A helical surface that mixes charged side chains with small nonpolar ones poses a chemical problem: a binder has to cover the nonpolar groups without cutting the charges off from water and leaving them unpaired. The site here was such a surface, on a stress-response A/B barrel domain-containing protein from Bacteroidota, and the binder was a nanobody. Structures and outcomes alike were computed rather than measured, with each change judged by how it altered a predicted interface.

Target sequence: MIHHIVMFKLSDTENRALKEHNKRELKKRLEALPPKIDVIRSMEVGINVKESPRAFDVVLVSTFDNLDDLETYRVHPAHQEVVSYVGQIREQTASVDYEM

Starting nanobody: QVQLQESGGGLVQAGGSLRLSCAASRSLSSIGAINWYRQPPGMQRELVATILWNGKTYYADSVKGRFTISRDRARNTVYLQMNSLKPEDTGVYYCNAIPRRYGSDPFPHYWGQGTQVTVSS

Modelled complex:
Amino acid sequence: MIHHIVMFKLSDTENRALKEHNKRELKKRLEALPPKIDVIRSMEVGINVKESPRAFDVVLVSTFDNLDDLETYRVHPAHQEVVSYVGQIREQTASVDYEM
Amino acid sequence: QVQLQESGGGLVQAGGSLRLSCAASRSLSSIGAINWYRQPPGMQRELVATILWNGKTYYADSVKGRFTISRDRARNTVYLQMNSLKPEDTGVYYCNAIPRRYGSDPFPHYWGQGTQVTVSS
Repeated sequence: MIHHIVMFKLSDTENRALKEHNKRELKKRLEALPPKIDVIRSMEVGINVKESPRAFDVVLVSTFDNLDDLETYRVHPAHQEVVSYVGQIREQTASVDYEM
Repeated sequence: QVQLQESGGGLVQAGGSLRLSCAASRSLSSIGAINWYRQPPGMQRELVATILWNGKTYYADSVKGRFTISRDRARNTVYLQMNSLKPEDTGVYYCNAIPRRYGSDPFPHYWGQGTQVTVSS
């Protein structure tokens, strides 16, 4: 079982409503993936609720059977649409992939 | 880097068939996905079909049952067989590659130059 964890830090903007919209939109787009991508075993998306200097904004917590299934997810057309959207709004991403 | 060369476009009557080819400069085993996109006249580029390194395929709803993506690993070539062509299939068809992820190599998409497909009534 591969656990795929990604944290997203979205670009700062003087428009606070836009940043909150982008968090919700990212969550919505990620949550639309499991019906389209059959290798996703589980997926949870959380929006950070505690401000701090080290905090990121959105977390993806997902599982796959193996590394080949994770690669299938990475290159899947539906996921690539989300990657394109993320590229417009993110400042930084960080990820950990681990076996359990 | 991946270089991609499309071929096989042309003029065809509605109901006809064409086969597009996309020759890759690297082994297909080093490429995570090969995509076909098309750009109809005056419209945005849209995804048509995908083949992954493991042979899995995906299709846009508008082409399911009519188009088939396949590969020849010995020739490092991916094909798009287009049957039952309609005037709305007209556009420039582009091959696109996403490399497999190995080590530290952060990979953008690589694009071919495109091949024109024109379907007349």

Numbering runs sequentially along each chain, with no antibody scheme. At the start, the binder's Ala33 (CDR1), Leu52 (CDR2) and Ile98 (CDR3) surrounded target Val75, while its Leu47 (framework), Thr50 and Tyr58 (CDR2) covered target Pro77. Each variant was built on and compared with the reference, meaning the best design so far.

T50L with Y58Q appeared severely detrimental to predicted binding. In the binder's CDR2, Thr50 had rested on target Pro77, and Tyr58 on His76 and Pro77. The variant could not be placed reliably, so its contacts were unknown, and neither change could be blamed alone.

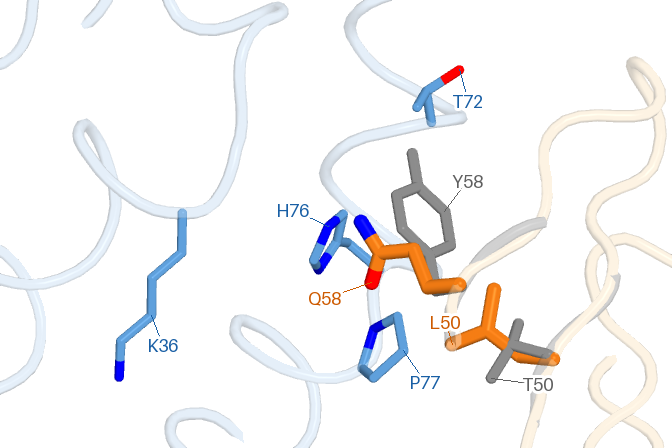
T50L and Y58Q, laid onto the earlier pose near target Lys36, Thr72, His76 and Pro77, with old side chains gray, new ones orange and target residues blue. Here and below, any dashes link polar atoms that lie close in one sampled model; a bond that most other predictions lack is treated as absent in the text.

As far as modelled binding went, G32N in CDR1 was detrimental. The binder's Gly32 had only grazed target Glu71 and Val75, whereas asparagine lay against Glu71 and hydrogen-bonded to it. However, binder Asn54 lost its hydrogen bond to target Thr72, and binder Arg100 its salt bridge to target Asp68. A local gain can evidently come with losses elsewhere.

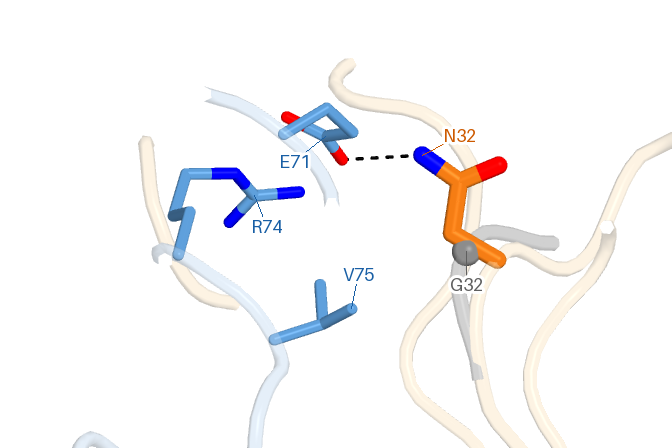
G32N beside target Glu71, Arg74 and Val75.

The variant carrying G32T and Y58W was set against the reference, and its predicted binding was far inferior. No trustworthy pose emerged. Both changes added bulk to the binder, one beside target Glu71 and Val75 and the other over His76 and Pro77, so crowding at either place was plausible.

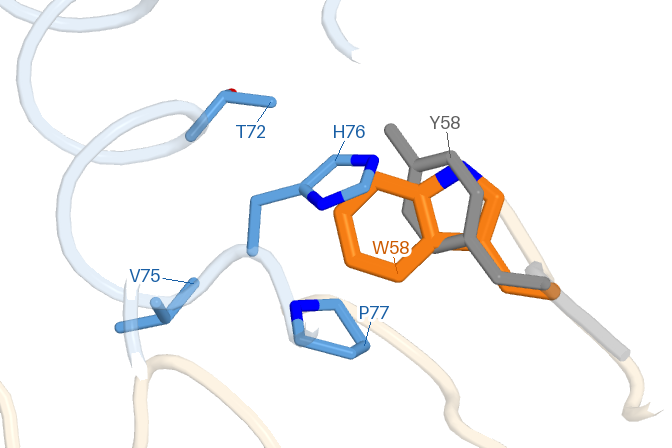
Y58W near target Thr72, Val75, His76 and Pro77.

With H109Q engineered into CDR3, the target was expected to find the binder a looser partner. Glutamine hydrogen-bonded to target Gln80 just as histidine had. Elsewhere, binder Tyr102 settled against target Glu71, while binder Asn54 lost its bond to target Thr72.

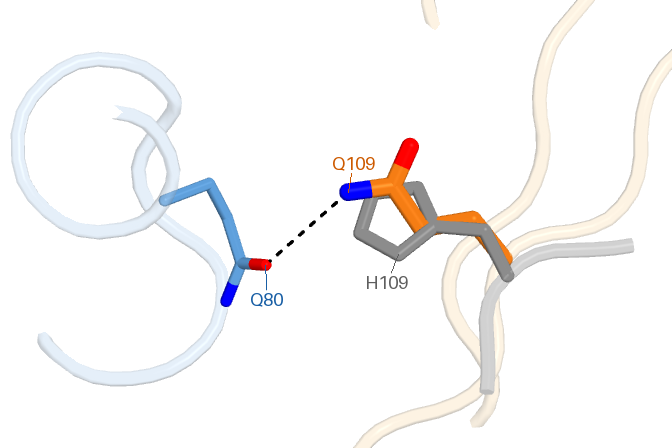
H109Q opposite target Gln80.

L52Y appeared strongly detrimental to computed binding. The binder's Leu52 had fitted against Thr72 and Val75 on the target helix, but with tyrosine the complex had no dependable arrangement. A long, rigid ring probably could not fit where the leucine had sat.

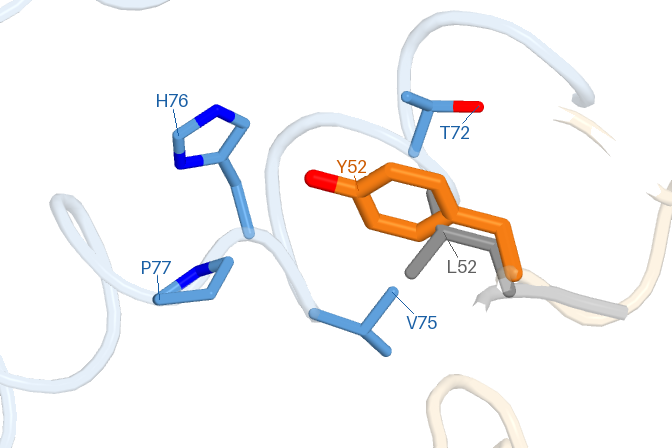
L52Y near target Thr72, Val75, His76 and Pro77.

For predicted binding, R101G in CDR3 was beneficial, and it entered the reference. The binder's Arg101 had made a backbone hydrogen bond to target Glu71 while lying against target Arg74. Glycine kept that bond and added a backbone bond to Arg74, and binder Arg100 came to rest on Glu71. Removing the side chain may have relieved repulsion between like charges and let the backbone approach the helix.

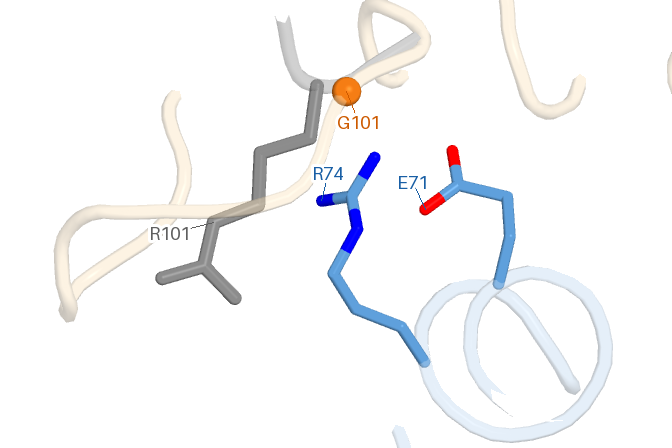
R101G beside target Glu71 and Arg74.

H109Q, now on the Gly101 background, was compared with the reference, and its modelled binding was inferior. Once again either side chain at this binder position hydrogen-bonded to target Gln80. No other contact changed, so the contacts left the preference for histidine unexplained.

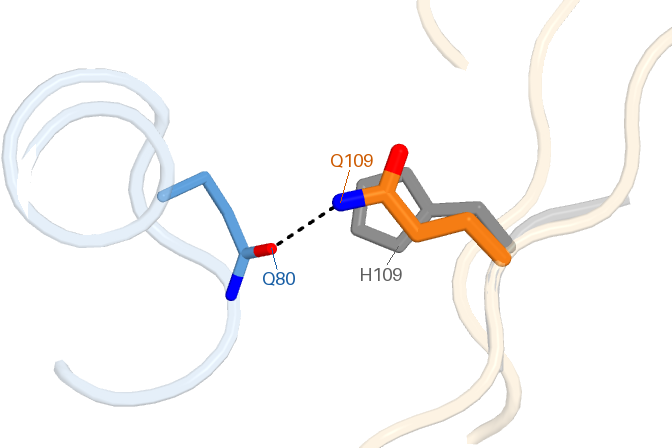
H109Q on the Gly101 background, with target Gln80.

With L52I built into the binder, the target was predicted to find it a tighter partner, and the change was kept. Isoleucine touched the same target residues as leucine, Thr72 and Val75, so the contacts alone did not account for the gain. These side chains are isomers, and branching nearer the backbone may simply have matched the surface better.

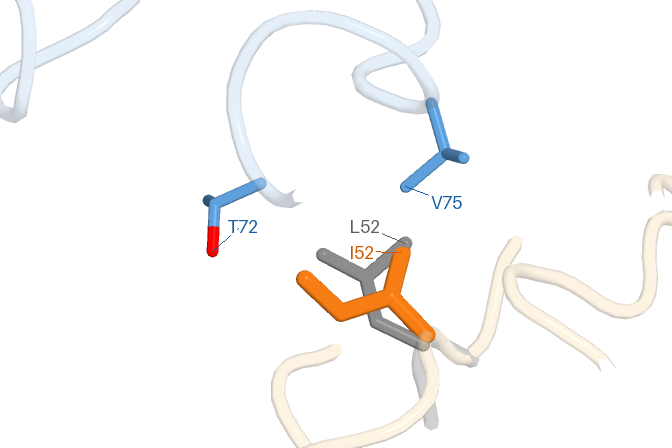
L52I against target Thr72 and Val75.

A33F appeared highly detrimental to binding in the prediction. The methyl group of binder Ala33 had sat directly on target Val75, and with phenylalanine no credible pose was found. Such close contact probably left no room for a ring.

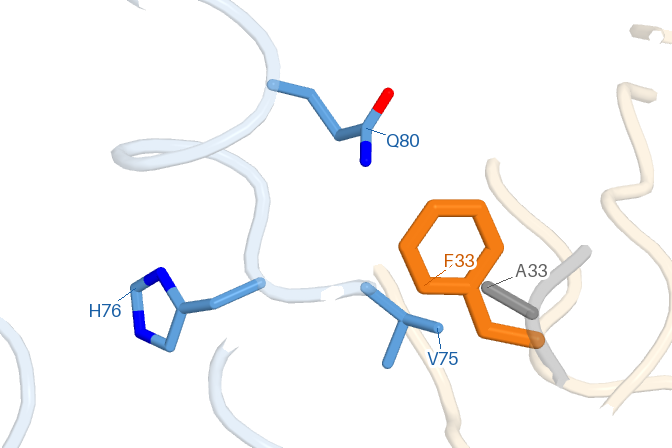
A33F near target Val75, His76 and Gln80.

Where computed binding was concerned, Y58S was very detrimental. Serine removed the binder's ring over target His76 and Pro77, and the variant could not be positioned with any certainty. This change was made alone, so it gave the clearest evidence that Tyr58 mattered. Aromatic faces commonly stack well on proline, which a short polar side chain cannot imitate.

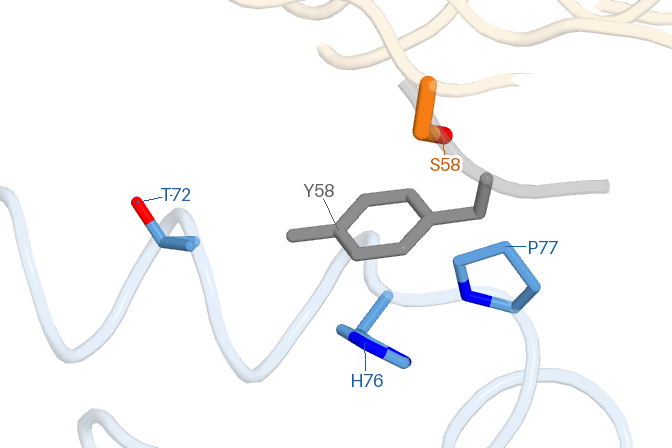
Y58S near target Thr72, His76 and Pro77.

The variant with G32S and I98T was weighed against the reference, and its predicted binding was inferior. Binder Ser32 hydrogen-bonded to target Glu71, while Thr98 kept isoleucine's contact with target Val75 but not with Gln80. Binder Arg100 lost its salt bridge to target Asp68, and binder Gly101 its backbone bond to Glu71. The pattern recalled G32N, though either change could have been responsible.

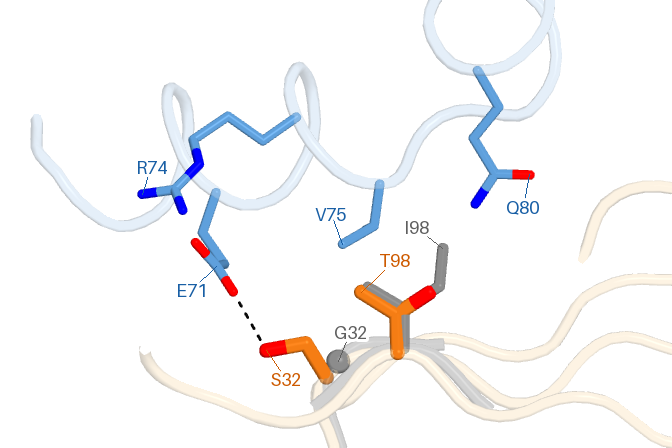
G32S and I98T with target Glu71, Arg74, Val75 and Gln80.

Given G32S and A33D together, the binder was expected to be a far looser partner for the target. Its placement was too uncertain to read contacts from. Aspartate at binder position 33 would put a charge against nonpolar target Val75, a likely penalty, although the serine's share was not separated out.

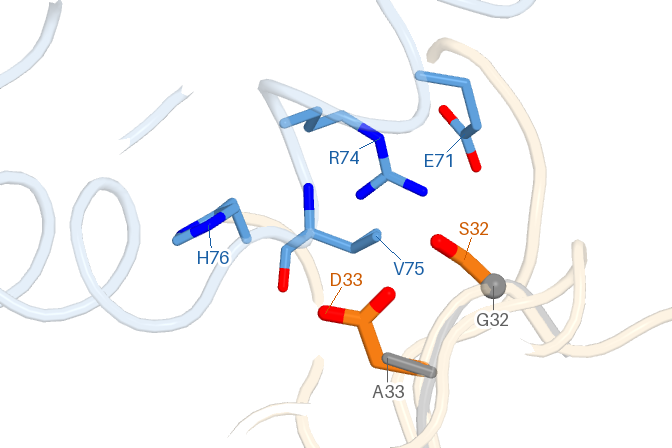
G32S and A33D, laid onto the earlier pose near target Glu71, Arg74, Val75 and His76.

Y58Q with P99I appeared detrimental to modelled binding. The pose shifted: binder Gln58 left target His76 and Pro77, lying against Asp38 and hydrogen-bonding to the backbone of Lys36 and Asp38. Binder Ile99 made no lasting contact, whereas proline's backbone had bonded to target Arg74. The binder's Asn35 and Ile98 reached target Pro77 and its Asn54 bonded to target Thr72, but its Ala33, Thr50 and Arg100 lost their respective partners, Val75, Pro77 and Asp68. The new contacts apparently did not repay the old.

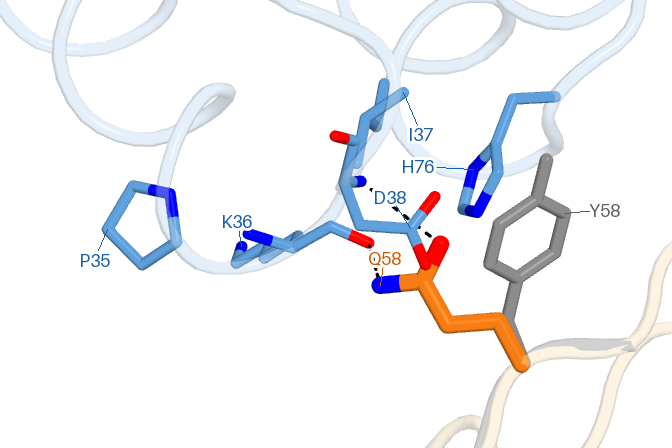
Y58Q, with the old binder laid onto the new pose, near target Pro35, Lys36, Ile37, Asp38 and His76.

In terms of predicted binding, I52A with W53R was heavily detrimental. Binder Ala52 merely brushed target Val75 and no longer reached Thr72. Binder Trp53 had lain across target Asp68 and Glu71, yet arginine engaged neither acid consistently, so opposite charges did not guarantee a salt bridge. Binder Asn54 bonded to target Thr72, but the bridge from binder Arg100 to Asp68 disappeared. Either change may have uncovered too much helix.

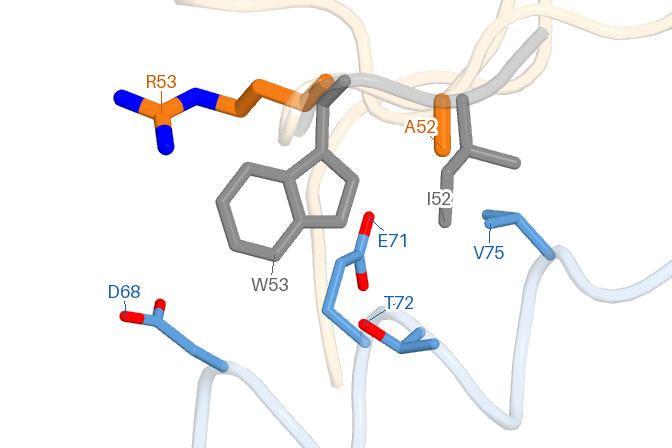
I52A and W53R with target Asp68, Glu71, Thr72 and Val75.

The I98E variant was set against the reference, and its computed binding was much inferior. Glutamate touched target Val75 and Gln80 just as isoleucine had, and binder Phe107 even gained contact with Gln80. The likely cost lay in taking a carboxylate out of water without giving it a compensating partner.

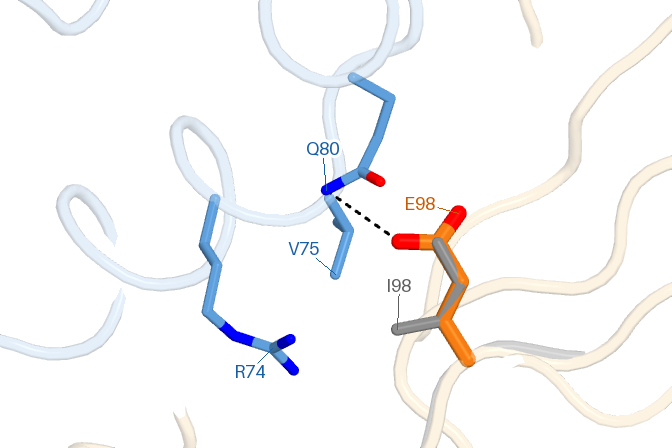
I98E near target Arg74, Val75 and Gln80.

With P106L and F107T introduced into CDR3, the target was predicted to find the binder an essentially unchanged partner, and the reference stood. Neither proline nor leucine at binder position 106 held on to the target. Phe107 had rested on target Val83, whereas threonine only skimmed Arg74, Gln80 and Val83. That ring seemed dispensable here, unless the leucine compensated indirectly.

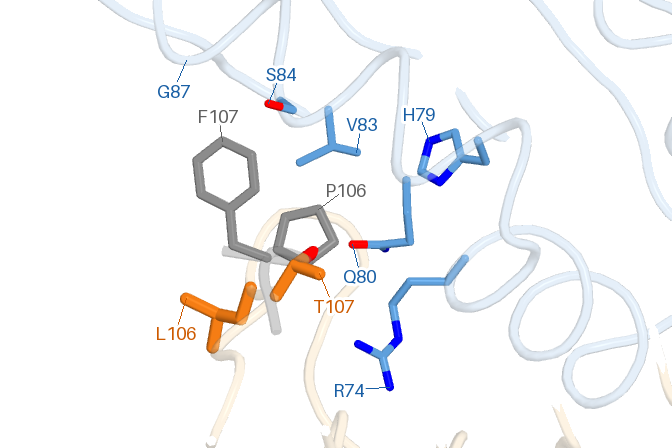
P106L and F107T near target Arg74, His79, Gln80, Val83, Ser84 and Gly87.

D105E with P106A appeared beneficial to predicted binding, and both were carried forward. Neither original binder residue had made a lasting contact. Glu105 now reached the target's strands, hydrogen-bonding to His4 and lying against Val6 and Thr93, while Ala106 lightly touched target Val83 and Arg90. Binder Asn35 bonded to target Gln80, and binder Ser104 met target Arg74. Binder Arg100 moved its salt bridge from target Asp68 to Glu71, and binder Gly101 gave up its bond to Glu71. Glutamate's longer reach and release from proline's constraint could both have helped.

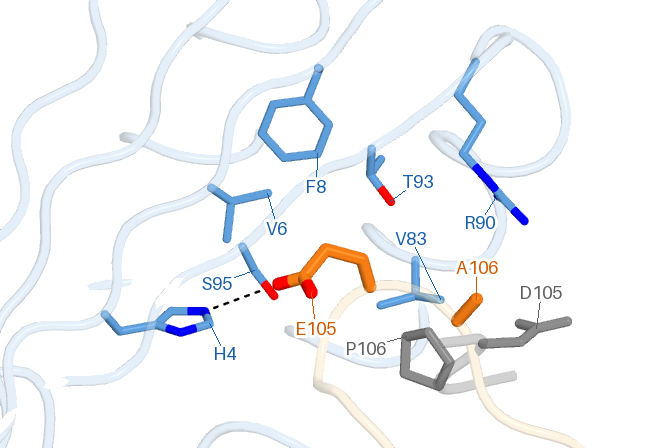
D105E and P106A, with the old binder laid onto the new pose, near target His4, Val6, Phe8, Val83, Arg90, Thr93 and Ser95.

As far as modelled binding went, F107W was detrimental. Binder Phe107 now lay against target Arg74 and Val83, and tryptophan retained only Arg74. The binder's Arg100 went back from target Glu71 to Asp68, its Gly101 and His109 bonded to target Glu71 and Gln80, and its Asn35 and Tyr102 lost their bonds to target Gln80 and Arg74. The larger ring seemed to unsettle the rearranged loop.

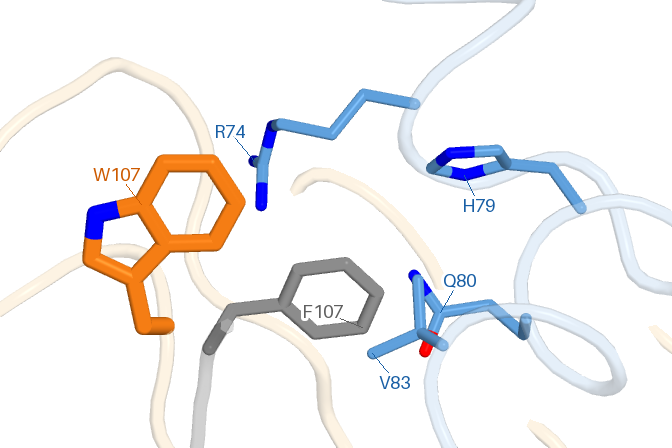
F107W near target Arg74, His79, Gln80 and Val83.

The R100F variant was compared with the reference, and its predicted binding was inferior. Phenylalanine lay against target Glu71 but could not replace arginine's salt bridge. The binder's Gly101, Glu105 and Phe107 gained contacts with target Glu71, Thr93 and Gln80, respectively, while its Ser104 let go of target Arg74 and His79. This acidic stretch of helix probably suited a positive partner.

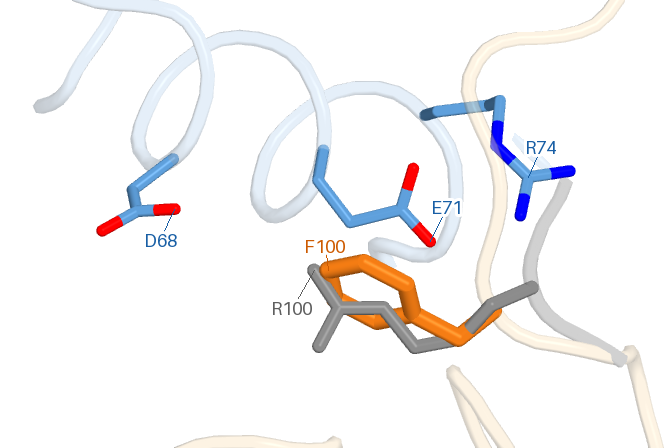
R100F near target Asp68, Glu71 and Arg74.

The best design overall therefore combined L52I, R101G, D105E and P106A. It was predicted to bind far better than the starting nanobody, and its interface was modelled with confidence.

Best design: QVQLQESGGGLVQAGGSLRLSCAASRSLSSIGAINWYRQPPGMQRELVATIIWNGKTYYADSVKGRFTISRDRARNTVYLQMNSLKPEDTGVYYCNAIPRGYGSEAFPHYWGQGTQVTVSS

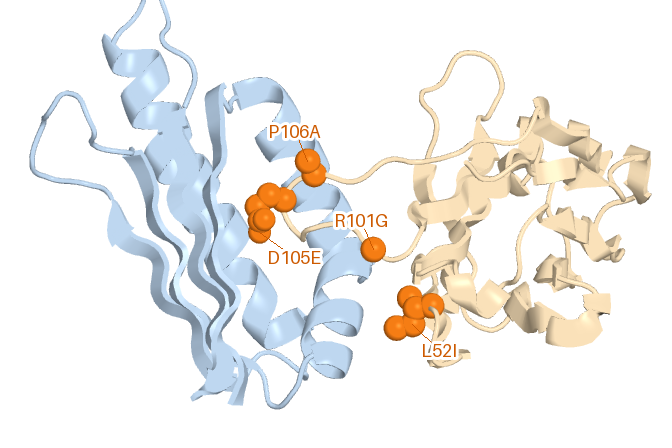
The final complex, with the target pale blue, the binder pale orange and side chains that differ from the start shown as orange spheres.

The predictions favored close, uncharged cover for target Val75 and Pro77. Around Val75, this meant a small alanine at binder position 33 and isoleucines at 52 and 98, the last mainly touching neighboring Gln80 in the final model. Over His76 and Pro77, it meant the binder's Tyr58, with Leu47 and Thr50 alongside.

Along the target's charged stretch, the favored binder laid Trp53 across Asp68 and Glu71, paired Arg100 with Glu71, and had glycine at 101, with the backbone of Pro99 and Tyr102 bonding to Arg74. Binder Glu105, favored together with Ala106, extended the interface to target His4, and histidine was preferred to glutamine at binder position 109.

The predictions counted against large rings at binder positions 33 and 52, tryptophan at 107, acidic side chains beside target Val75, and giving up the binder's Tyr58 or Arg100. Every variant that replaced binder Gly32 also fared worse, even when the new side chain gained a hydrogen bond.